Student: The target is a glutaredoxin domain-containing protein from Actinomycetes: MVAPRMRTVPVAIYGHRWCGITQLIRRALDRAGIGYDYVDLDEHPSVYSRLEALTSGRLRTPVVHIDGEWLMEPSLRQVQAVLARHGVRL

The starting binder is a nanobody, numbered sequentially along its chain: EVQLQASGGGLVQAGGSLRLSCAASRSILSFLSMGWYRQAPGKQRELVASIAIGDIIKYPDSVKGRFAISRDNAENTVYLQMNSLKPEDTAVYYCNTVDANLEDFWGQGTQVTVSS

Structure prediction before any mutation:
Amino acid sequence: MVAPRMRTVPVAIYGHRWCGITQLIRRALDRAGIGYDYVDLDEHPSVYSRLEALTSGRLRTPVVHIDGEWLMEPSLRQVQAVLARHGVRL
Amino acid sequence: EVQLQASGGGLVQAGGSLRLSCAASRSILSFLSMGWYRQAPGKQRELVASIAIGDIIKYPDSVKGRFAISRDNAENTVYLQMNSLKPEDTAVYYCNTVDANLEDFWGQGTQVTVSS
Repeated sequence: MVAPRMRTVPVAIYGHRWCGITQLIRRALDRAGIGYDYVDLDEHPSVYSRLEALTSGRLRTPVVHIDGEWLMEPSLRQVQAVLARHGVRL
Repeated sequence: EVQLQASGGGLVQAGGSLRLSCAASRSILSFLSMGWYRQAPGKQRELVASIAIGDIIKYPDSVKGRFAISRDNAENTVYLQMNSLKPEDTAVYYCNTVDANLEDFWGQGTQVTVSS
């Protein structure tokens, strides 16, 4: 039986529509039925500005938050590893 | 709600050292940024040191090379090591965090007084 989309841990992705890595991570989560929030930085300039300020202009996207753990510009494999530590399989 | 407890301030002679501690009520890995600010009487609060996601650390020129920010994830604590202190470093020092909702949280200040 294929389970419906599951939200087992909080996941948020901050990125751009034009970013291949961002969309690759989103597609992998969608395929696995894992819920997440997506923040499009081009549609949310105040969030983008704040992240740039906090990172001293060295922001690298996407930024991914998984259950209290932040990743900057992670690979899909890194996202998978963090999710696994939080009990979630891709 | 995040609670931050800053400590380690005091009176010290010029050239001396102090270490400030900021204990957080939750995992410090959950913050986008943690940092130290200071405010002297009649002056605006200014950034002293910050550490953000990706281990991005920032110091203003006035403290670069003398101050070092660090963290202990197991103790949920951020430190500010202050060396070669000068009278102009005299201020109330505040720790700050920025959470996932981009909200700032501030600790109570700790007074640092550097005598000449």

Where do they meet?

Tutor: The binder's three CDR loops cover a largely hydrophobic target patch: helical Leu51, Leu54 and Thr55, and strand residues Val63, Trp70 and Met72. Target Arg50 and Arg58 offer polar contacts. Every structure and outcome here is computed by a model, with no assay behind it.

Student: The first trial is Leu29Thr in CDR1, where the leucine grazes target Gly68, Glu69 and Trp70. Is binding expected to rise or fall?

Tutor: It is predicted to rise. Thr29 hydrogen-bonds to the target's Gly68 backbone, which a leucine side chain cannot do, and that probably explains the gain. This becomes the incumbent, the design that further mutations build on.

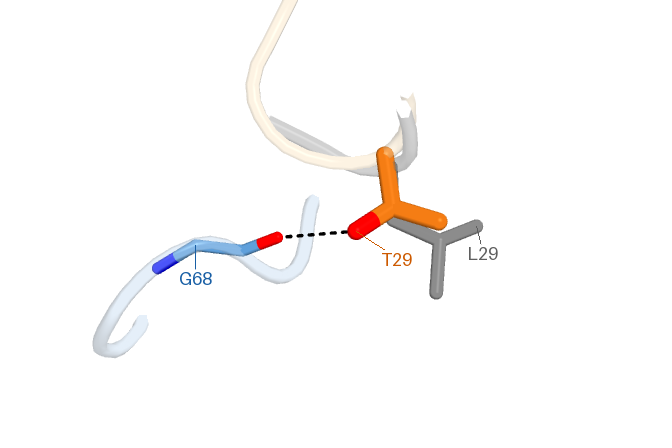
Leu29Thr beside target Gly68, with the old side chain gray, the new one orange and target residues blue. Throughout, dashed lines are the polar contacts of just the one model drawn; only those that persist from model to model count as bonds in the text.

Student: Take Gly54Ser + Ile56Gln + Lys58Leu + Leu102Val. In CDR2, Gly54 brushes target Met72, Ile56 packs against target Thr55, Arg58 and Met72, and Lys58 skims target Ser56. CDR3's Leu102 contacts target Val47 and Arg50. Would you expect this to destabilise the complex?

Tutor: Yes, severely; the model finds no reliable binding arrangement. Lost hydrophobic packing is plausible, but the mutations cannot be separated.

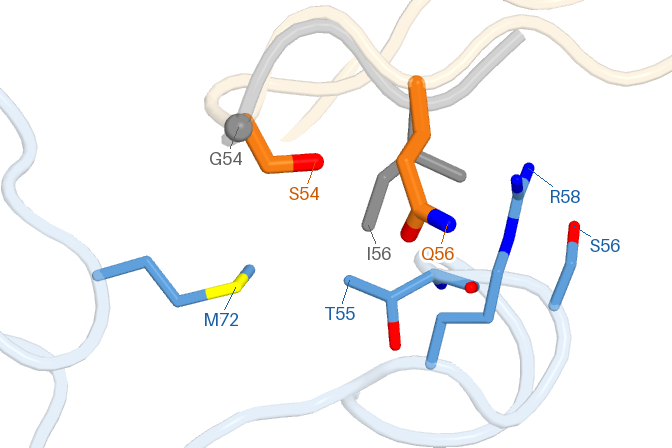
Ile56Gln and Gly54Ser, overlaid on the earlier pose, near target Thr55, Ser56, Arg58 and Met72.

Student: Is Ile53Glu + Ile56Tyr + Ala100Ser an improvement or a regression? Ile53 rests on target Thr55, Val63, Trp70 and Met72, Ile56 lies alongside, and Ala100 meets target Trp70.

Tutor: A large predicted regression, without a trustworthy pose. Burying a charge on that greasy patch may contribute.

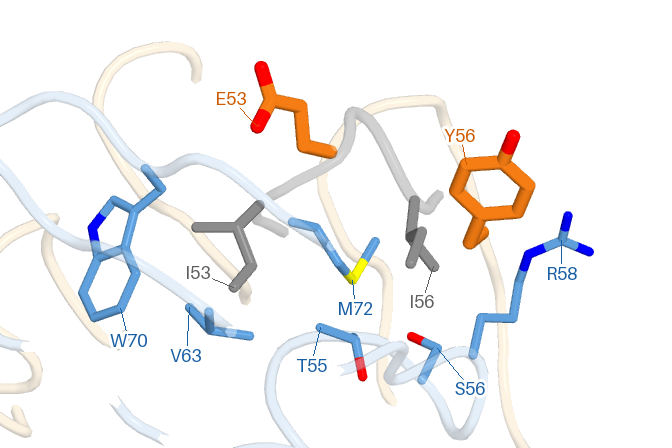
Ile56Tyr and Ile53Glu near target Thr55, Arg58, Val63, Trp70 and Met72.

Student: Ser30 makes a backbone hydrogen bond with target Trp70, Phe31 grazes that residue, and Leu32 contacts target Leu51, Leu54 and Trp70. Tell me if Ser30Thr + Phe31Leu + Leu32Tyr compromises predicted binding.

Tutor: It does, badly, in the prediction. Thr30 keeps the bond and reaches target Gly68, while Tyr32 adds target Thr55 and bonds to the target's Leu51 backbone. Binder Leu102 leaves target Val47, but the contacts hardly explain so large a loss.

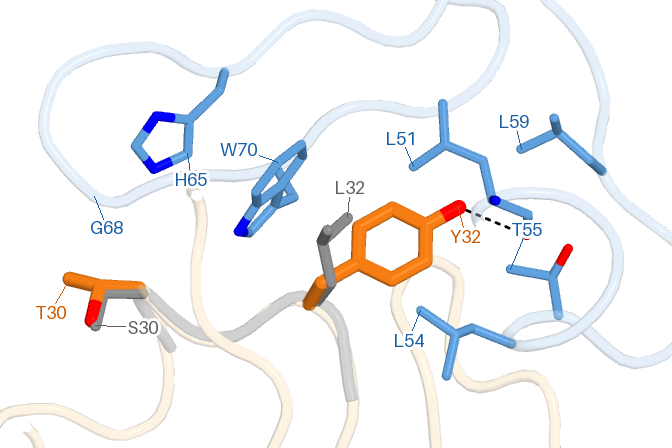
Leu32Tyr and Ser30Thr near target Leu51, Leu54, Thr55, Gly68 and Trp70.

Student: What does Thr29Trp + Ser30Val + Ile53Met + Asp104Tyr do? It replaces both CDR1 hydrogen-bonding residues, Ile53 on the hydrophobic patch, and the aspartate that pairs with target Arg50.

Tutor: Predicted binding weakens drastically, and placement becomes uncertain. Tyrosine cannot form that salt bridge, which is one possible cause.

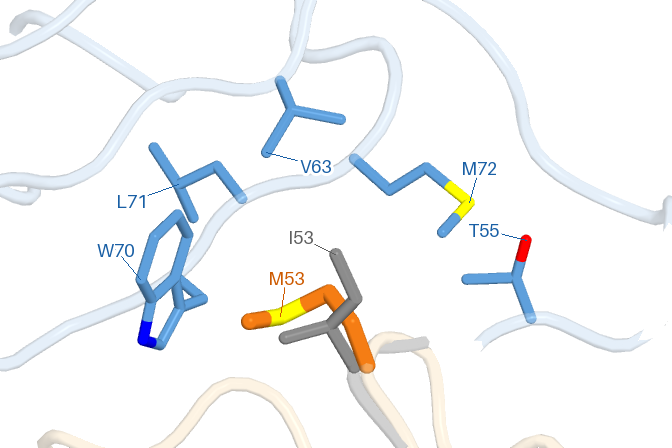
Ile53Met, overlaid on the earlier pose, near target Thr55, Val63, Trp70 and Met72.

Student: Would Thr29Arg + Leu32Phe + Gly54Asn raise or lower predicted binding? Thr29 bonds to target Gly68, Leu32 sits against the target's leucines and Trp70, and Gly54 brushes target Met72.

Tutor: Raise it substantially, the model says, giving a new incumbent. Phe32 keeps leucine's partners and adds target Thr55, perhaps filling the patch better. Arg29 and Asn54 touch only lightly. Elsewhere, Lys58 settles against target Ser56, Leu102 gains target Leu51, Ala100 trades target Trp70 for His65, and Ile53 loses target Thr55 and Val63. No single mutation can claim the gain.

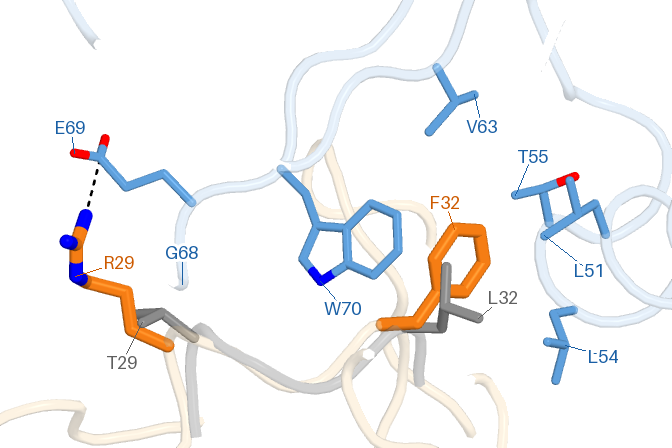
Leu32Phe and Thr29Arg near target Leu51, Leu54, Thr55, Glu69 and Trp70.

Student: Would you expect Arg29His + Asn54Pro + Ile56Tyr + Val98Leu to destabilise the complex? Arg29 and Asn54 are marginal contacts, Ile56 lies against target Thr55, Arg58 and Met72, and Val98 against target Leu54.

Tutor: Most likely, and by a lot; no convincing pose emerges. Proline might distort CDR2, or the larger side chains might crowd the interface.

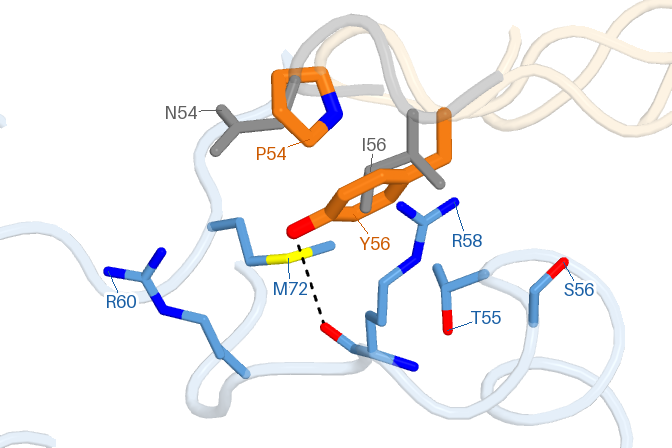
Ile56Tyr and Asn54Pro near target Thr55, Ser56, Arg58 and Met72.

Student: Is Phe32Arg + Ile53Leu + Ala100Gly an improvement or a regression? Phe32 spans the hydrophobic patch, Ile53 touches target Trp70 and Met72, and Ala100 touches target His65.

Tutor: A steep computed regression. Arg32 retains only target Trp70, Leu53 shifts from target Met72 toward Leu54 and Thr55, and Ser30 loses its backbone bond. New polar contacts, including binder Arg26 with target Asp67, apparently cannot make up for the lost packing.

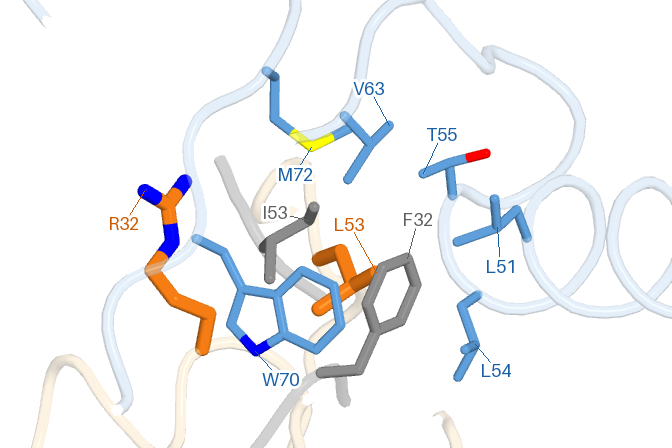
Ile53Leu and Phe32Arg near target Leu51, Leu54, Thr55, Trp70 and Met72.

Student: Does Ile56Val + Ile57Tyr + Val98Met compromise predicted binding? Ile56 and Val98 pack as before, and Ile57 has a backbone hydrogen bond with target Arg58.

Tutor: Yes, heavily, as modelled. Val56 keeps only target Thr55, and Tyr57 loses the bond. Met98 adds target Arg50, but Leu102 stops bonding to that arginine. These losses probably outweigh the gains.

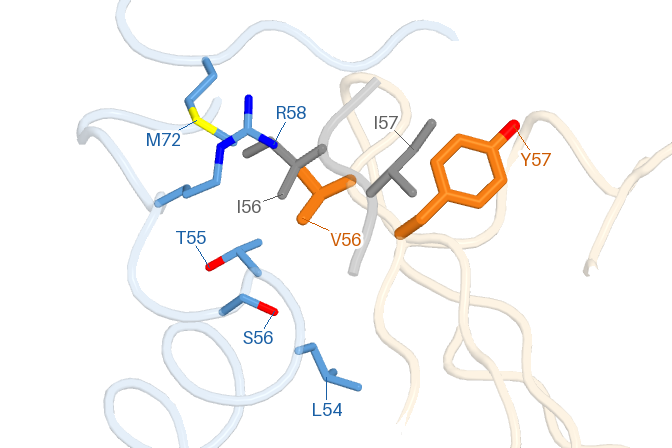
Ile56Val and Ile57Tyr near target Thr55, Ser56, Arg58 and Met72.

Student: Ser30 contacts target Gly68 and Trp70, Ala52 grazes target Leu54, and Ile57 bonds to target Arg58. What does Ser30Arg + Ala52Gly + Ile57Leu do?

Tutor: It greatly weakens expected binding, leaving no dependable pose. Arginine may be too bulky at 30, though that isn't isolated.

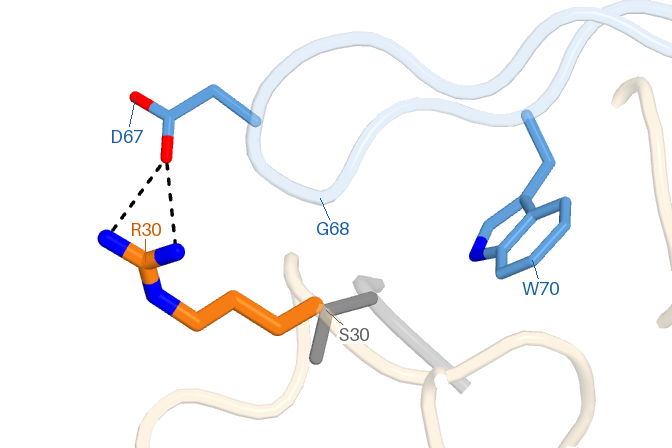
Ser30Arg near target Asp67, Gly68 and Trp70.

Student: Lys58 leans on target Ser56. Would Lys58Asn raise or lower computed binding?

Tutor: Neither; predicted binding is about unchanged. Asn58 keeps the contact and adds a hydrogen bond to that serine, perhaps merely replacing one with water. The incumbent stays.

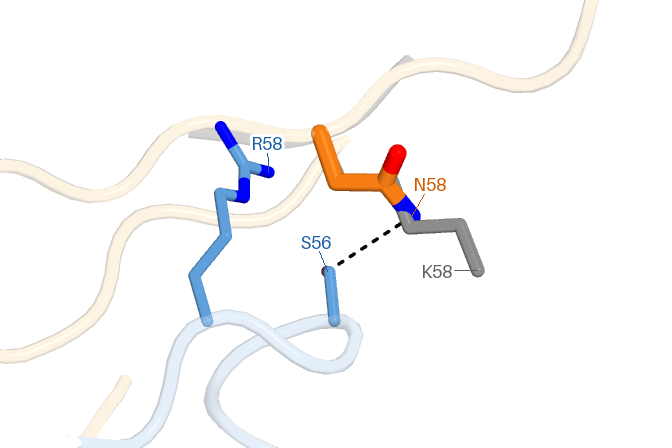
Lys58Asn near target Ser56 and Arg58.

Student: Would you expect Asn54Lys + Ile57Gly + Val98Ala + Leu102Met to destabilise the complex? Asn54 skims target Met72, Ile57 bonds to target Arg58, Val98 meets target Leu54, and Leu102 contacts target Arg50 and Leu51.

Tutor: Yes, sharply; the model cannot place this variant with confidence. Glycine could loosen CDR2 while alanine gives up packing.

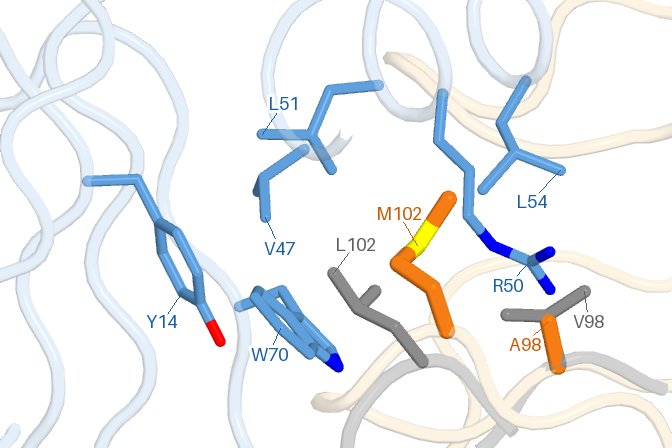
Leu102Met and Val98Ala, overlaid on the earlier pose, near target Arg50, Leu51 and Leu54.

Student: Is Asn54Gly alone, at that faint contact with target Met72, an improvement or a regression?

Tutor: Neither; it is predicted to perform on par, and the incumbent stands. Glycine touches just as faintly. So the earlier three-mutation gain probably comes from Arg29, Phe32 or both.

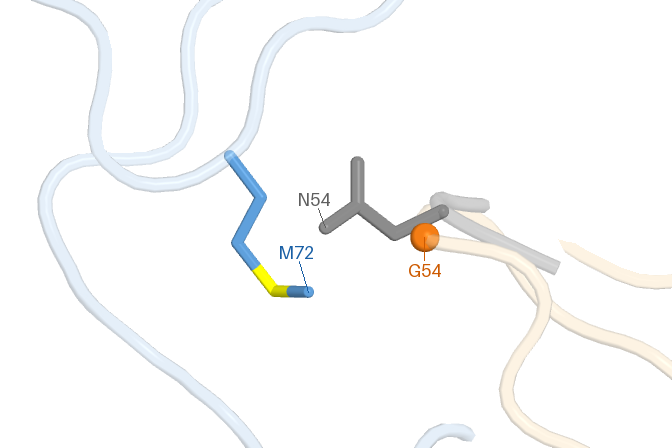
Asn54Gly beside target Met72.

Student: Arg29 only grazes target Gly68, Glu69 and Trp70. Tell me if Arg29Leu compromises modelled binding.

Tutor: Yes, the predicted loss is large. Only the slight touch on target Glu69 disappears, which explains little. Since threonine also beats leucine here, this edge may prefer a polar side chain.

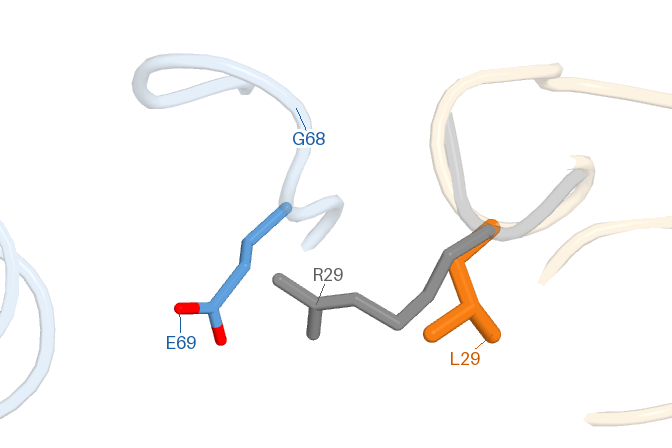
Arg29Leu near target Gly68 and Glu69.

Student: What does Ile53Ser do, given that Ile53 packs against target Trp70 and Met72?

Tutor: Computed binding falls steeply, with no credible pose. Serine is probably too small and polar to cover them. Being a lone mutation, it marks Ile53 as an anchor.

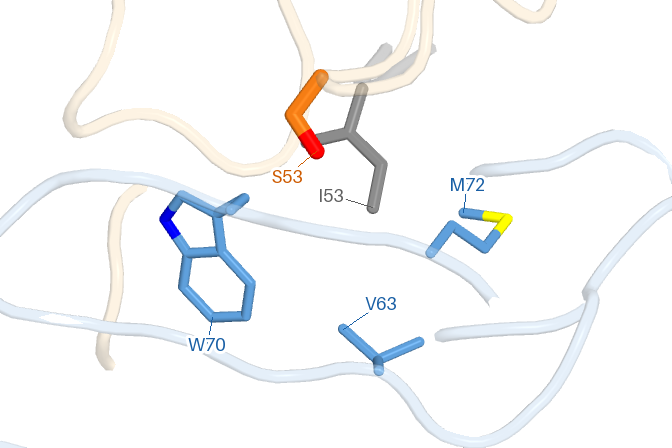
Ile53Ser near target Val63, Trp70 and Met72.

Student: Would Arg29Gln + Asn54Tyr + Ile56Leu + Lys58Asn raise or lower predicted binding? Arg29 and Asn54 touch lightly, Ile56 contacts target Thr55, Arg58 and Met72, and Lys58 contacts target Ser56.

Tutor: Raise it, most likely, and this becomes the incumbent. Tyr54 packs against target Leu71 and Met72 and hydrogen-bonds to the latter's backbone. Leu56 gives up target Met72, Asn58 bonds to target Ser56, and Gln29 just brushes target Gly68. Tyrosine's reach plausibly helps, but it isn't tested alone.

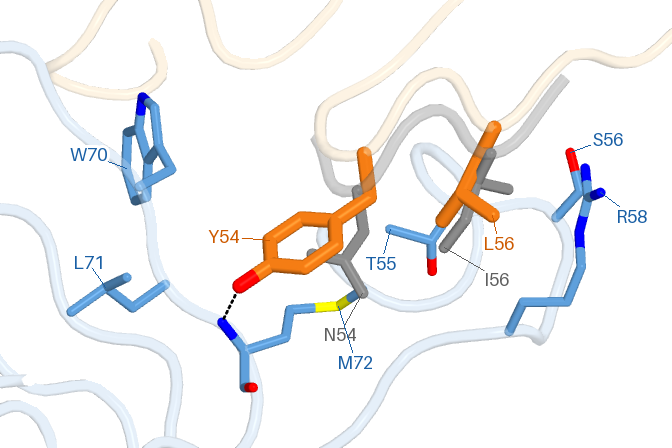
Ile56Leu and Asn54Tyr near target Thr55, Arg58, Leu71 and Met72.

Student: Which design is best overall?

Tutor: That last one, carrying Leu29Gln + Leu32Phe + Gly54Tyr + Ile56Leu + Lys58Asn. Its modelled interface is confident, and its predicted binding far exceeds the start's: EVQLQASGGGLVQAGGSLRLSCAASRSIQSFFSMGWYRQAPGKQRELVASIAIYDLINYPDSVKGRFAISRDNAENTVYLQMNSLKPEDTAVYYCNTVDANLEDFWGQGTQVTVSS

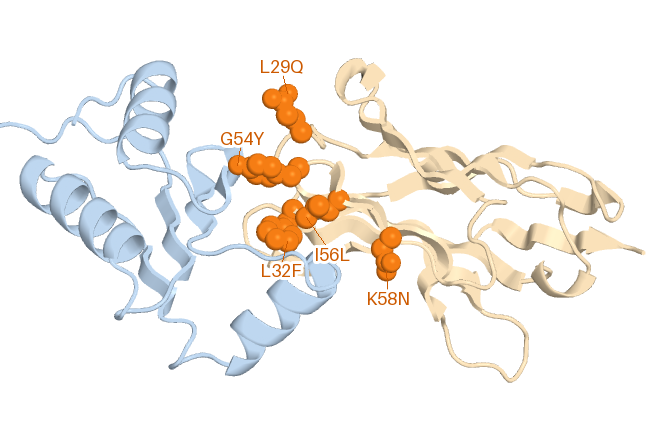
The final complex, target pale blue and binder pale orange, with side chains that differ from the start as orange spheres.

Student: What does this target want from a binder?

Tutor: The predictions favor hydrophobic cover for its Leu51, Leu54, Thr55, Trp70 and Met72, supplied by binder Phe32, Ile53, Leu56, Val98 and Leu102, with Tyr54 extending to target Leu71. Around that core, they favor keeping the backbone bonds from binder 30, 57 and 102 to target Trp70, Arg58 and Arg50, and the Asp104 salt bridge. Binder 29 seems to suit a polar residue, and 58 accepts lysine or asparagine.

The clearest things to avoid are leucine at 29 and serine at 53. Charges at 32 or 53, and tyrosine at 32 or 56, also look risky, though they appear only alongside other mutations.